# Fitting a helical minibinder to a VOC family protein

A tryptophan on one of the target's strands was the most distinctive residue of this site, with binder side chains gathered around its ring. The target was a VOC family protein from Pseudomonadota, possibly a single domain of it, and the binder was a 63-residue minibinder. Every verdict on binding here came from scoring the interface of a predicted structure, so nothing was measured.

Target sequence: MAAKGKSVRAENRIDYVEIPVTDLKKARDFFSALFGWSFQEWGDDYMSFNDGQLDGGFRRAPEPAPSSGVLVIFFSANLERDFSRVQELGATISEPIFPFPGGRRFHFVDPTGTEYAIWSAAPAPAKGD

Starting binder: GPLTPDDRIRAAVREEMEEVRPRAEAKGPELLERFEEIEAAFYRLSPGEIIKNLVRFQRELRQ

This is the structural model for those sequences.
């Protein structure tokens, strides 16, 4: 009998992500401020998190994850809010907001040197608002 | 030589597992057996894979 309140893992889905970062404290401070994530620390070289759907970990490494590799893209209900917020938290915009079929997206480099993107399905705000 | 990052992560995981074991025992033999499967895999899995399994087990213990 399956345990009550427990999600059944689905086959053939991404199950866990592990992201190399150059500075765990900076990554923790950034993502806890930006998304409210909580972390469990495993010494000074690893910390784990859950984003509400997916388990993951940040692993300390001498170099950030390469931009030519896997790009982690977060979803946002309010792209302009998050565009301003990542900059307030010390990220650098690497691609400003641009449209694509289905939505809008921007890219940023966080304080540890790792590139991410955030996208939204919401339309651009009306001019003059 | 000096400890590798993997060695340091594994040491932190082992320390946490020592805390988790009695909590698993208190929940009963089924949960203890599942915890012992994680212990048995300790050196066969990467540190991140061990952490994944232990965090999910800890989440289950909080029910």
């Amino acid at each position: 009998m399956a345990a009550k309140g427990k999600s059944v893992r689905a086959e053939n889905r991404i199950d866990y992500v592990e992201i190399p970062v150059t500075d765990l404290k900076k990554a923790r401070d950034f993502f806890s401020a930006l998304f409210g994530w909580s972390f469990q620390e495993w010494g000074d070289d690893y910390m784990s998190f859950n984003d509400g759907q997916l388990d993951g970990g940040f692993r300390r490494a001498p170099e950030p994850a390469p931009s030519s590799g896997v790009l982690v893209i977060f979803f946002s209900a309010n792209l302009e809010r998050d565009f301003s917020r990542v900059q307030e938290l010390g990220a650098t915009i690497s691609e400003p907001i641009f449209p694509f079929p289905g939505g809008r997206r921007f890219h940023f480099v966080d304080p540890t040197g790792t590139e991410y993107a955030i996208w939204s399905a919401a339309p651009a705000p009306a001019k003059g608002d | 030589g000096p400890l590798t990052p993997d060695d340091r992560i594994r040491a932190a995981v082992r320390e946490e597992m020592e805390e988790v074991r009695p909590r698993a025992e208190a929940k009963g033999p089924e949960l203890l057996e599942r915890f012992e499967e994680i212990e048995a895999a300790f050196y066969r899995l990467s540190p991140g894979e061990i952490i994944k399994n232990l965090v999910r087990f800890q989440r289950e213990l909080r029910q």

The binder's helices 1 and 3 flanked that tryptophan, W42, with salt bridges on either side. Each round applied swaps to the template, meaning the best design up to that point.

## Round 1: R59S+E60D

In helix 3, binder R59 formed a salt bridge with target D55, while E60 had no steady partner. Swapping both was predicted to impair binding. S59 made no lasting contact, and D60 only grazed target K6 and S7. The lost bridge was the likelier cause, since serine is short and uncharged.

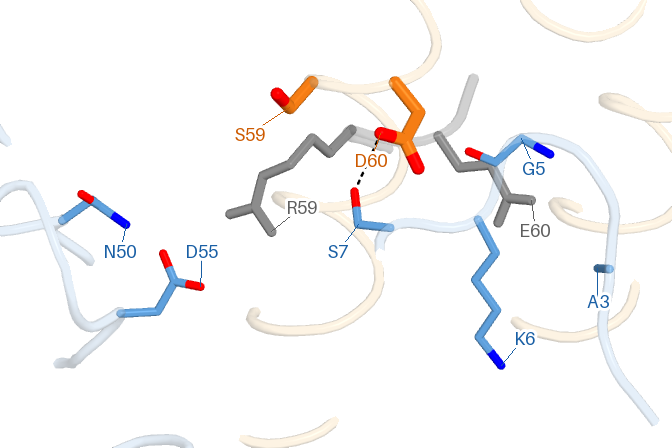
R59S+E60D near target K6, S7 and D55, with old side chains in gray, new ones in orange and target residues in blue. Each close-up shows one of several predicted models, with close polar atoms joined by dashes; some don't hold up in repeat predictions, and the text doesn't count them.

## Round 2: P5Q+V13I

On helix 1, P5 brushed target D45 and R59, and V13 rested on target W42. The pair was predicted to improve binding and became the template. Q5 lay against target D45 and R59, hydrogen bonding to the latter and to the backbone of target R60, while I13 stayed on the tryptophan. Either the amide's new bonds or isoleucine's extra bulk could have helped.

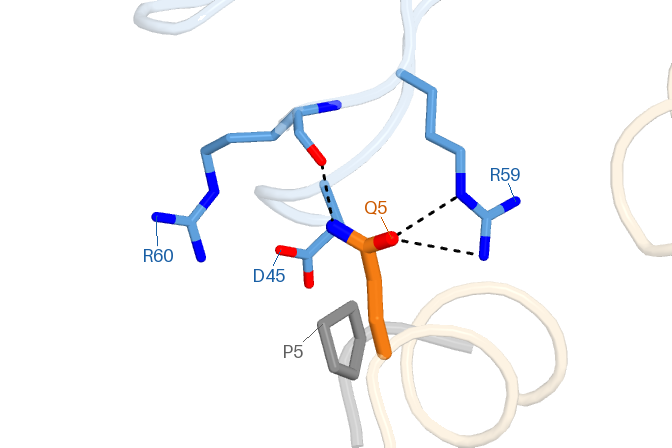
P5Q beside target D45, R59 and R60.

## Round 3: R8Y+R56A

Binder R8 paired with target D45 but sat near the like charge of target R60. Binder R56 bridged target D15 and D55 and bonded to the D15 backbone, close to target R9. Predicted binding was essentially unchanged, so the template stayed. Y8 and A56 hardly reached the target. Relief from repulsion may have offset the lost salt bridges.

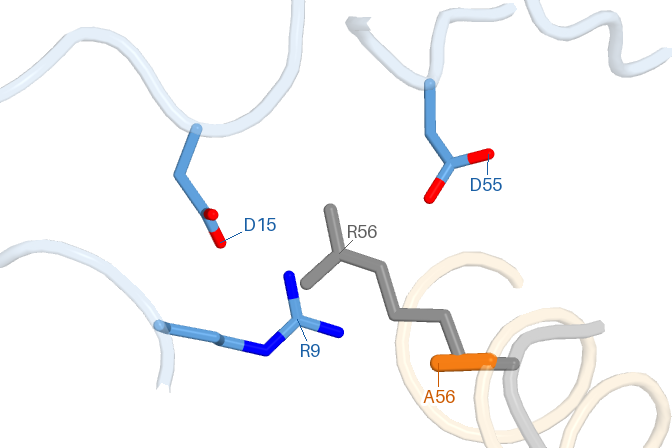
R56A with target R9, D15 and D55.

## Round 4: E16Y+R56W

Binder E16, on helix 1, lay against target W42, and R56 held target D15 and D55. These aromatic swaps were predicted to impair binding severely. The new tyrosine still touched W42, but W56 settled against target S7 and R9. Binder V55 also left W42, while Q58 gained a hydrogen bond to target Q40. Since losing R56 had been tolerated in round 3, awkward bulk at either position was a plausible cause.

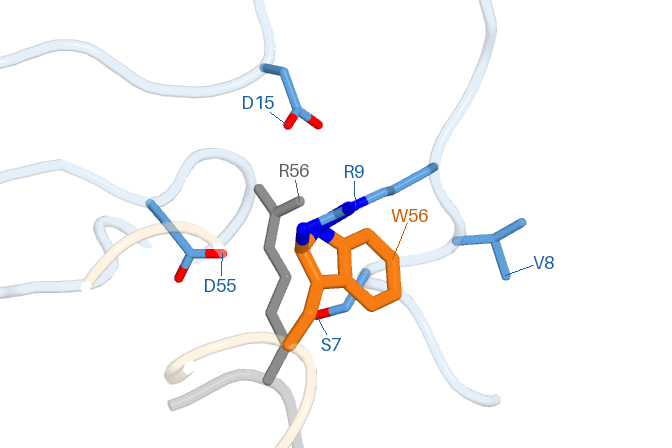
R56W among target S7, R9, D15 and D55.

## Round 5: K52L+R59K

Binder K52, on helix 3, paired with target D15 and leaned on target Y16, while binder R59 paired with target D55. The prediction was impaired binding. K59 preserved its salt bridge, whereas L52 offered only packing against target Y16 and D55. Lysine probably suited position 52 because it combines a greasy stem for the ring with a charge for the aspartate.

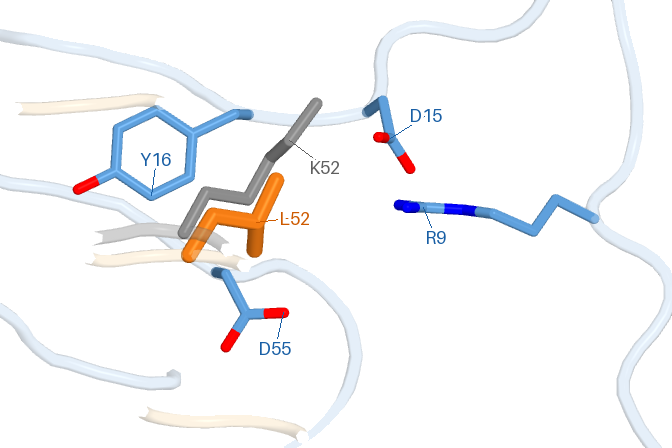
K52L next to target D15, Y16 and D55.

## Round 6: E16R+R62A

Binder E16 touched only target W42, and R62, late in helix 3, had no regular contact. This combination was predicted to improve binding and was carried forward. R16 kept the tryptophan contact and added hydrogen bonds to target Q40 and the E41 backbone. Binder Q58 also bonded to Q40, although V55 eased off W42. With A62 outside the interface, arginine's reach and hydrogen bond donors seemed the likelier explanation.

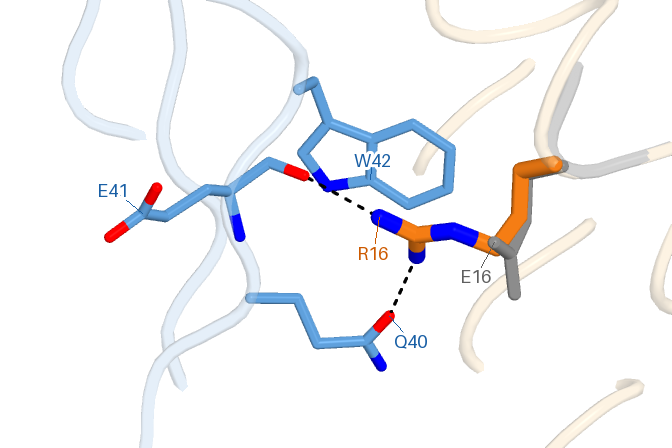
E16R alongside target Q40, E41 and W42.

## Round 7: R16W+I51E

Binder R16 spanned target Q40 to W42, and I51, on helix 3, nestled against target W42 and Y46. Replacing them was predicted to impair binding drastically. The variant could not be placed reliably on the target, so its contacts were unknown. Burying a carboxylate against aromatic rings would probably be costly, but the loss of R16 may also have contributed.

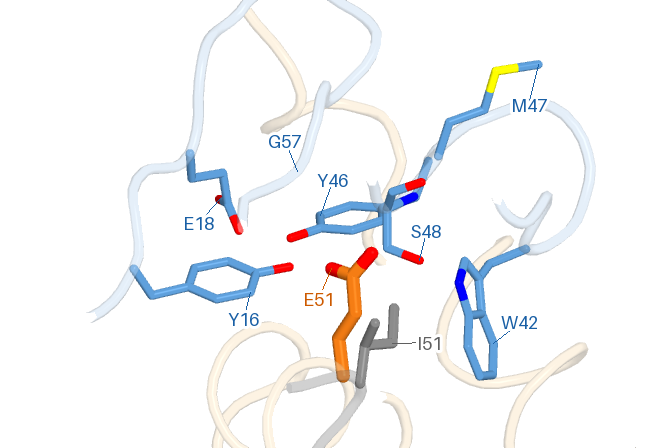
I51E overlaid on the template's pose, near target W42 and Y46.

## Round 8: R16M+G48N

Binder R16 bonded to target Q40 and E41, while G48, on helix 3, skimmed target Y16, E18 and Y46. Binding was predicted to be impaired. N48 made fuller contact with target Y16 and E18, and M16 still covered W42. Methionine cannot reproduce arginine's hydrogen bonds, and the added packing apparently did not compensate.

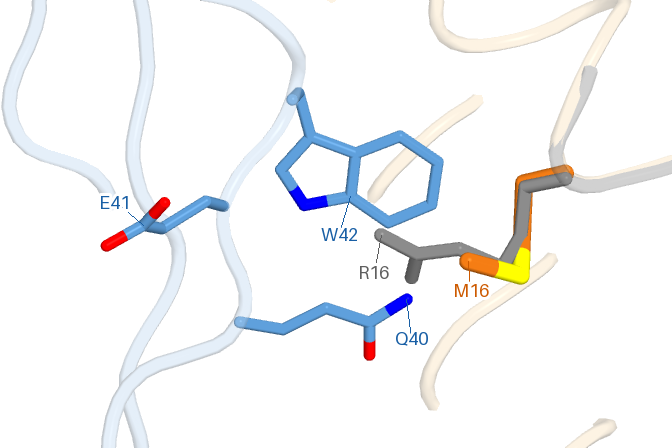
R16M against target Q40, E41 and W42.

## Round 9: Q5M+A12L

Binder Q5 hydrogen bonded to target R59 and the R60 backbone, and little A12 sat on target W42. A large impairment of binding was predicted. M5 retained packing without the hydrogen bonds. L12 remained on W42, but binder R16 lost its bond to target E41, and Q58 its bond to target Q40. Leucine may have crowded the tryptophan's surroundings, compounding the loss at position 5.

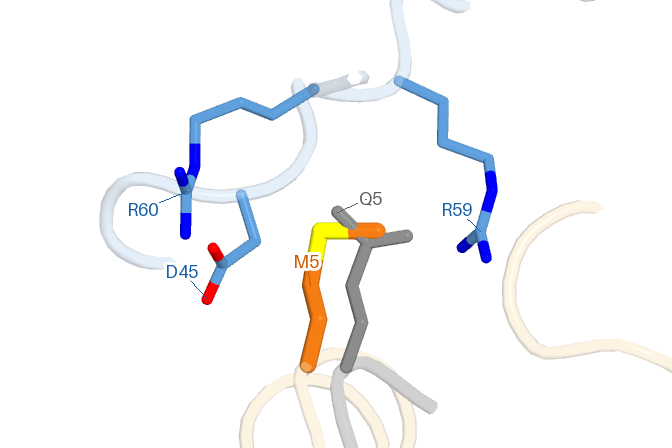
Q5M with target D45, R59 and R60.

## Round 10: E37W+R59Y

Binder E37, on helix 2, had no stable target contact, while binder R59 bridged target D55 near target R9. The swaps were predicted to impair binding. W37 found no partner, and Y59 merely brushed target N50 and D55. As in round 1, the result suggested that a positive charge was useful at binder position 59.

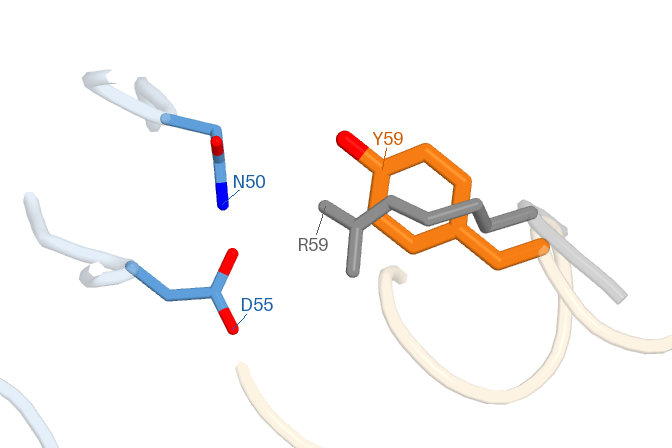
Binder swap R59Y near target N50 and D55.

## Round 11: I13V+R16E

Binder I13 and R16 both rested on target W42, with R16 also bonding to target Q40 and E41. Restoring the starting residues was predicted to impair binding. V13 and E16 still met W42, but the arginine's hydrogen bonds vanished, as did the one from binder Q58 to Q40. Simply touching the tryptophan appeared to be only part of the job.

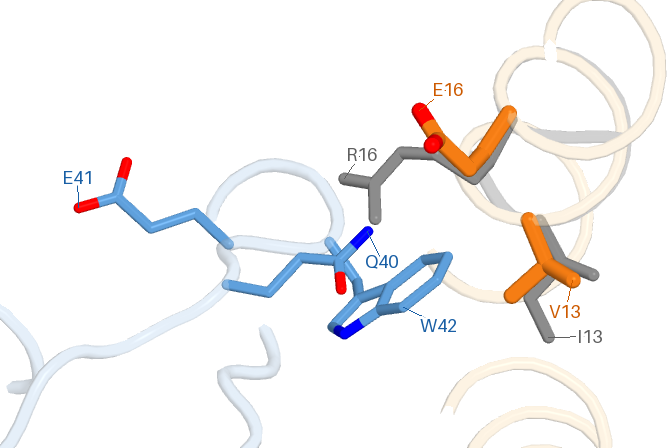
I13V+R16E around target Q40, E41 and W42.

## Round 12: R16T+R56Q

Binder R16 engaged target Q40, E41 and W42, and R56 bridged target D15 and D55. Exchanging both for neutral residues was predicted to impair binding. T16 kept only the W42 contact, Q56 hydrogen bonded to target R9 and D55, and binder V55 returned to W42. Given round 3, the shortened side chain at 16 was the stronger suspect.

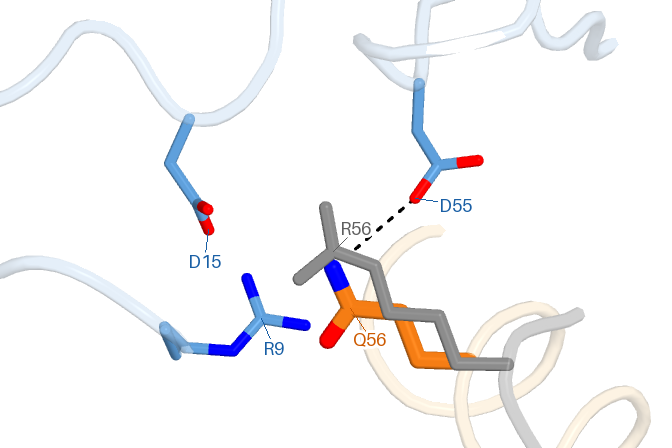
R56Q among target R9, D15 and D55.

## Round 13: A12D+R16M

Binder A12 and R16 both lay on target W42, the arginine also reaching target Q40 and E41. Here the predicted impairment of binding was severe. D12 and M16 stayed on the ring, without the arginine's hydrogen bonds. R16M had accompanied a smaller setback in round 8, so pressing a charged aspartate against the indole probably added a penalty, though neither swap was tested alone.

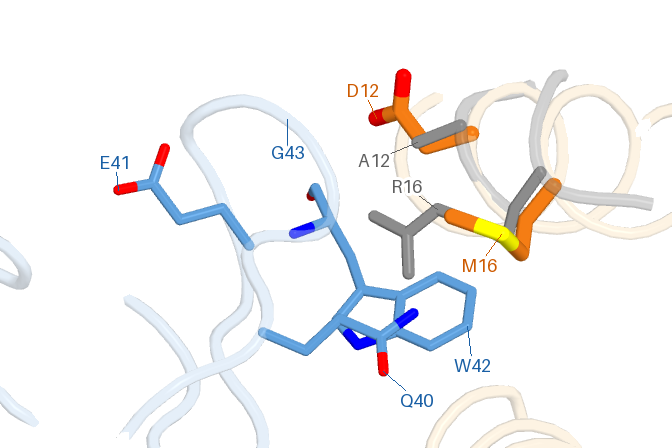
A12D+R16M beside target Q40, E41, W42 and G43.

## Round 14: A12L+V55E

Binder A12 sat on target W42, and V55 lightly touched target Q40, W42, S48 and D55. Predicted binding held roughly level, and the template was retained. E55 pressed against Q40 and W42 and hydrogen bonded to W42 and S48. L12 stayed on W42, but binder L54 left it, and the R16 and Q58 bonds lost in round 9 disappeared again. Gains from glutamate may have balanced a cost from leucine.

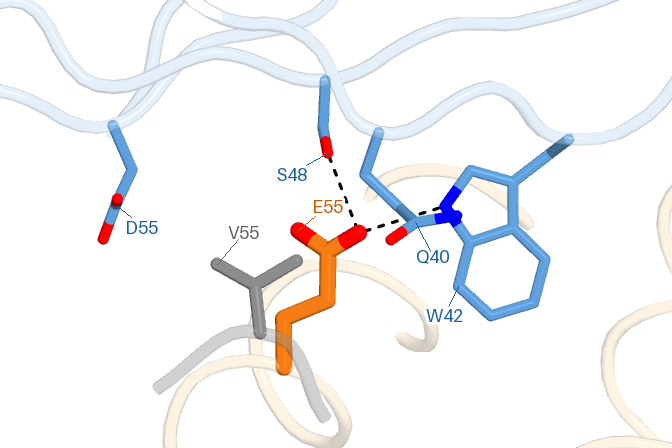
V55E with target Q40, W42, S48 and D55.

## Round 15: A11I+R34E

Neither binder A11, on helix 1, nor R34, on helix 2, contacted the target consistently. The swaps were predicted to improve binding, and both entered the template. I11 remained without a partner, while E34 formed a salt bridge with target K6. The charge reversal plausibly extended the interface to this loop, although an indirect effect of isoleucine could not be excluded.

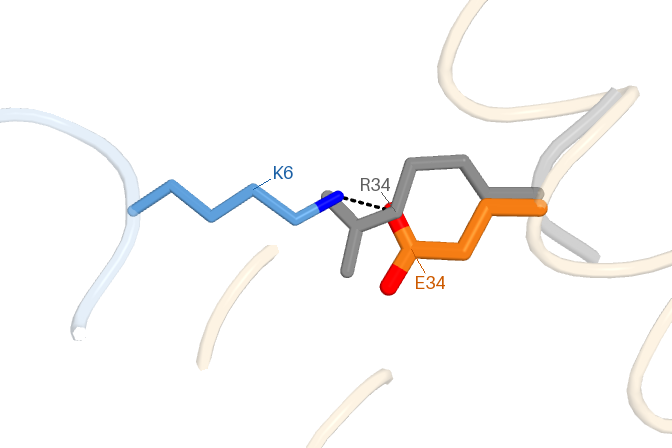
R34E near target K6.

## Round 16: R16N+E34Y

Binder R16 bonded to target Q40 and E41, and E34 paired with target K6. This variant was predicted to impair binding. N16 retained only packing on target W42, and Y34 had no persistent contact. Asparagine was probably too short to replace arginine, and tyrosine lacked the charge to attract the lysine.

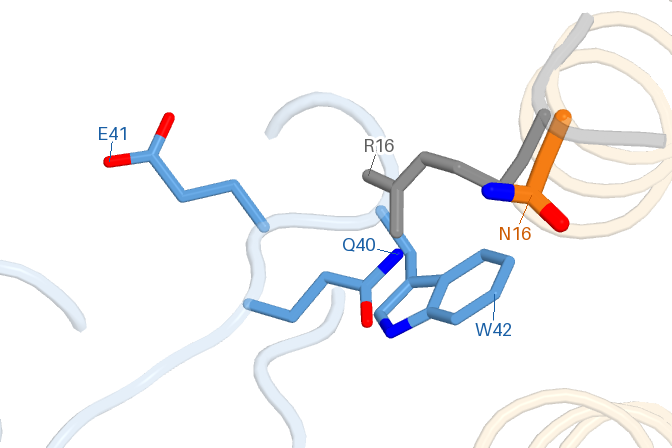
R16N alongside target Q40, E41 and W42.

## Round 17: R56D+Q58H

Binder R56 bridged target D15 and D55 beside target R9, and Q58 bonded to target Q40. Impaired binding was predicted. D56 paired with R9 but faced the like charge of D55, and H58 lost hold of Q40. Binder K52 gained a bridge to D55 and N53 a bond to R9, while Q5 lost one to target D45. The new pairings apparently fell short of replacing the old.

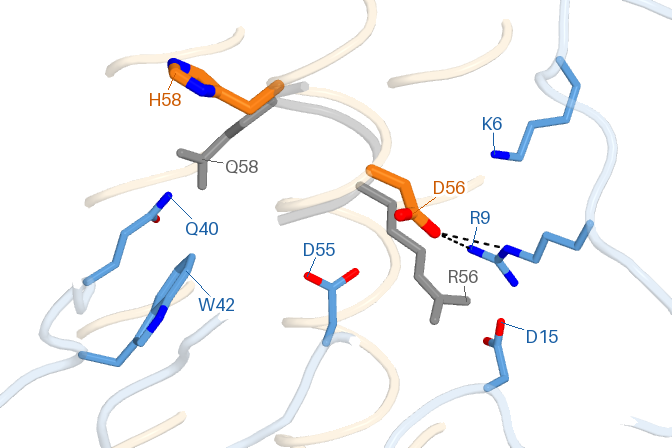
R56D+Q58H with target R9, D15, Q40 and D55.

## The final design and what the target favored

The best design was the round 15 template, carrying P5Q+A11I+V13I+E16R+R34E+R62A. Together these swaps were predicted to improve binding greatly over the start, and the interface was modelled with confidence.

Final binder: GPLTQDDRIRIAIRERMEEVRPRAEAKGPELLEEFEEIEAAFYRLSPGEIIKNLVRFQRELAQ

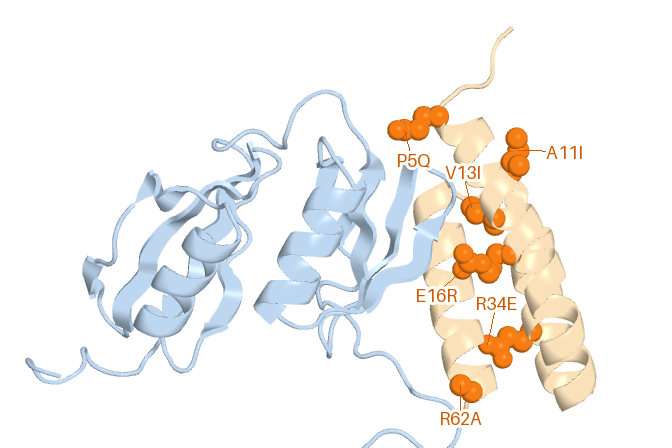
The final complex, with the target in pale blue, the binder in pale orange and side chains changed from the start as orange spheres.

The predictions favored a nonpolar core over target W42 and Y46, supplied by binder I9, A12, I13, I51 and L54. At its edge, they preferred arginine at binder position 16, long enough to cover W42 while bonding to target Q40 and the E41 backbone, with binder Q58 also holding Q40.

Around that core, they favored matched polar partners: glutamine at binder position 5 for target D45, R59 and R60, an acid at 34 for target K6, and positive side chains at 52 and 59 for target D15 and D55. Binder D6 bridged target R59 but was never varied, and binder R8 and R56 could be replaced together with little predicted change.

The designs predicted to fare worst put acids at core positions 12 or 51, aromatic bulk at 16 and 56, or leucine at 12 combined with methionine at 5. Because swaps always came in pairs, these preferences remained inferences, but trading hydrogen bonds or salt bridges for packing alone was repeatedly disfavored.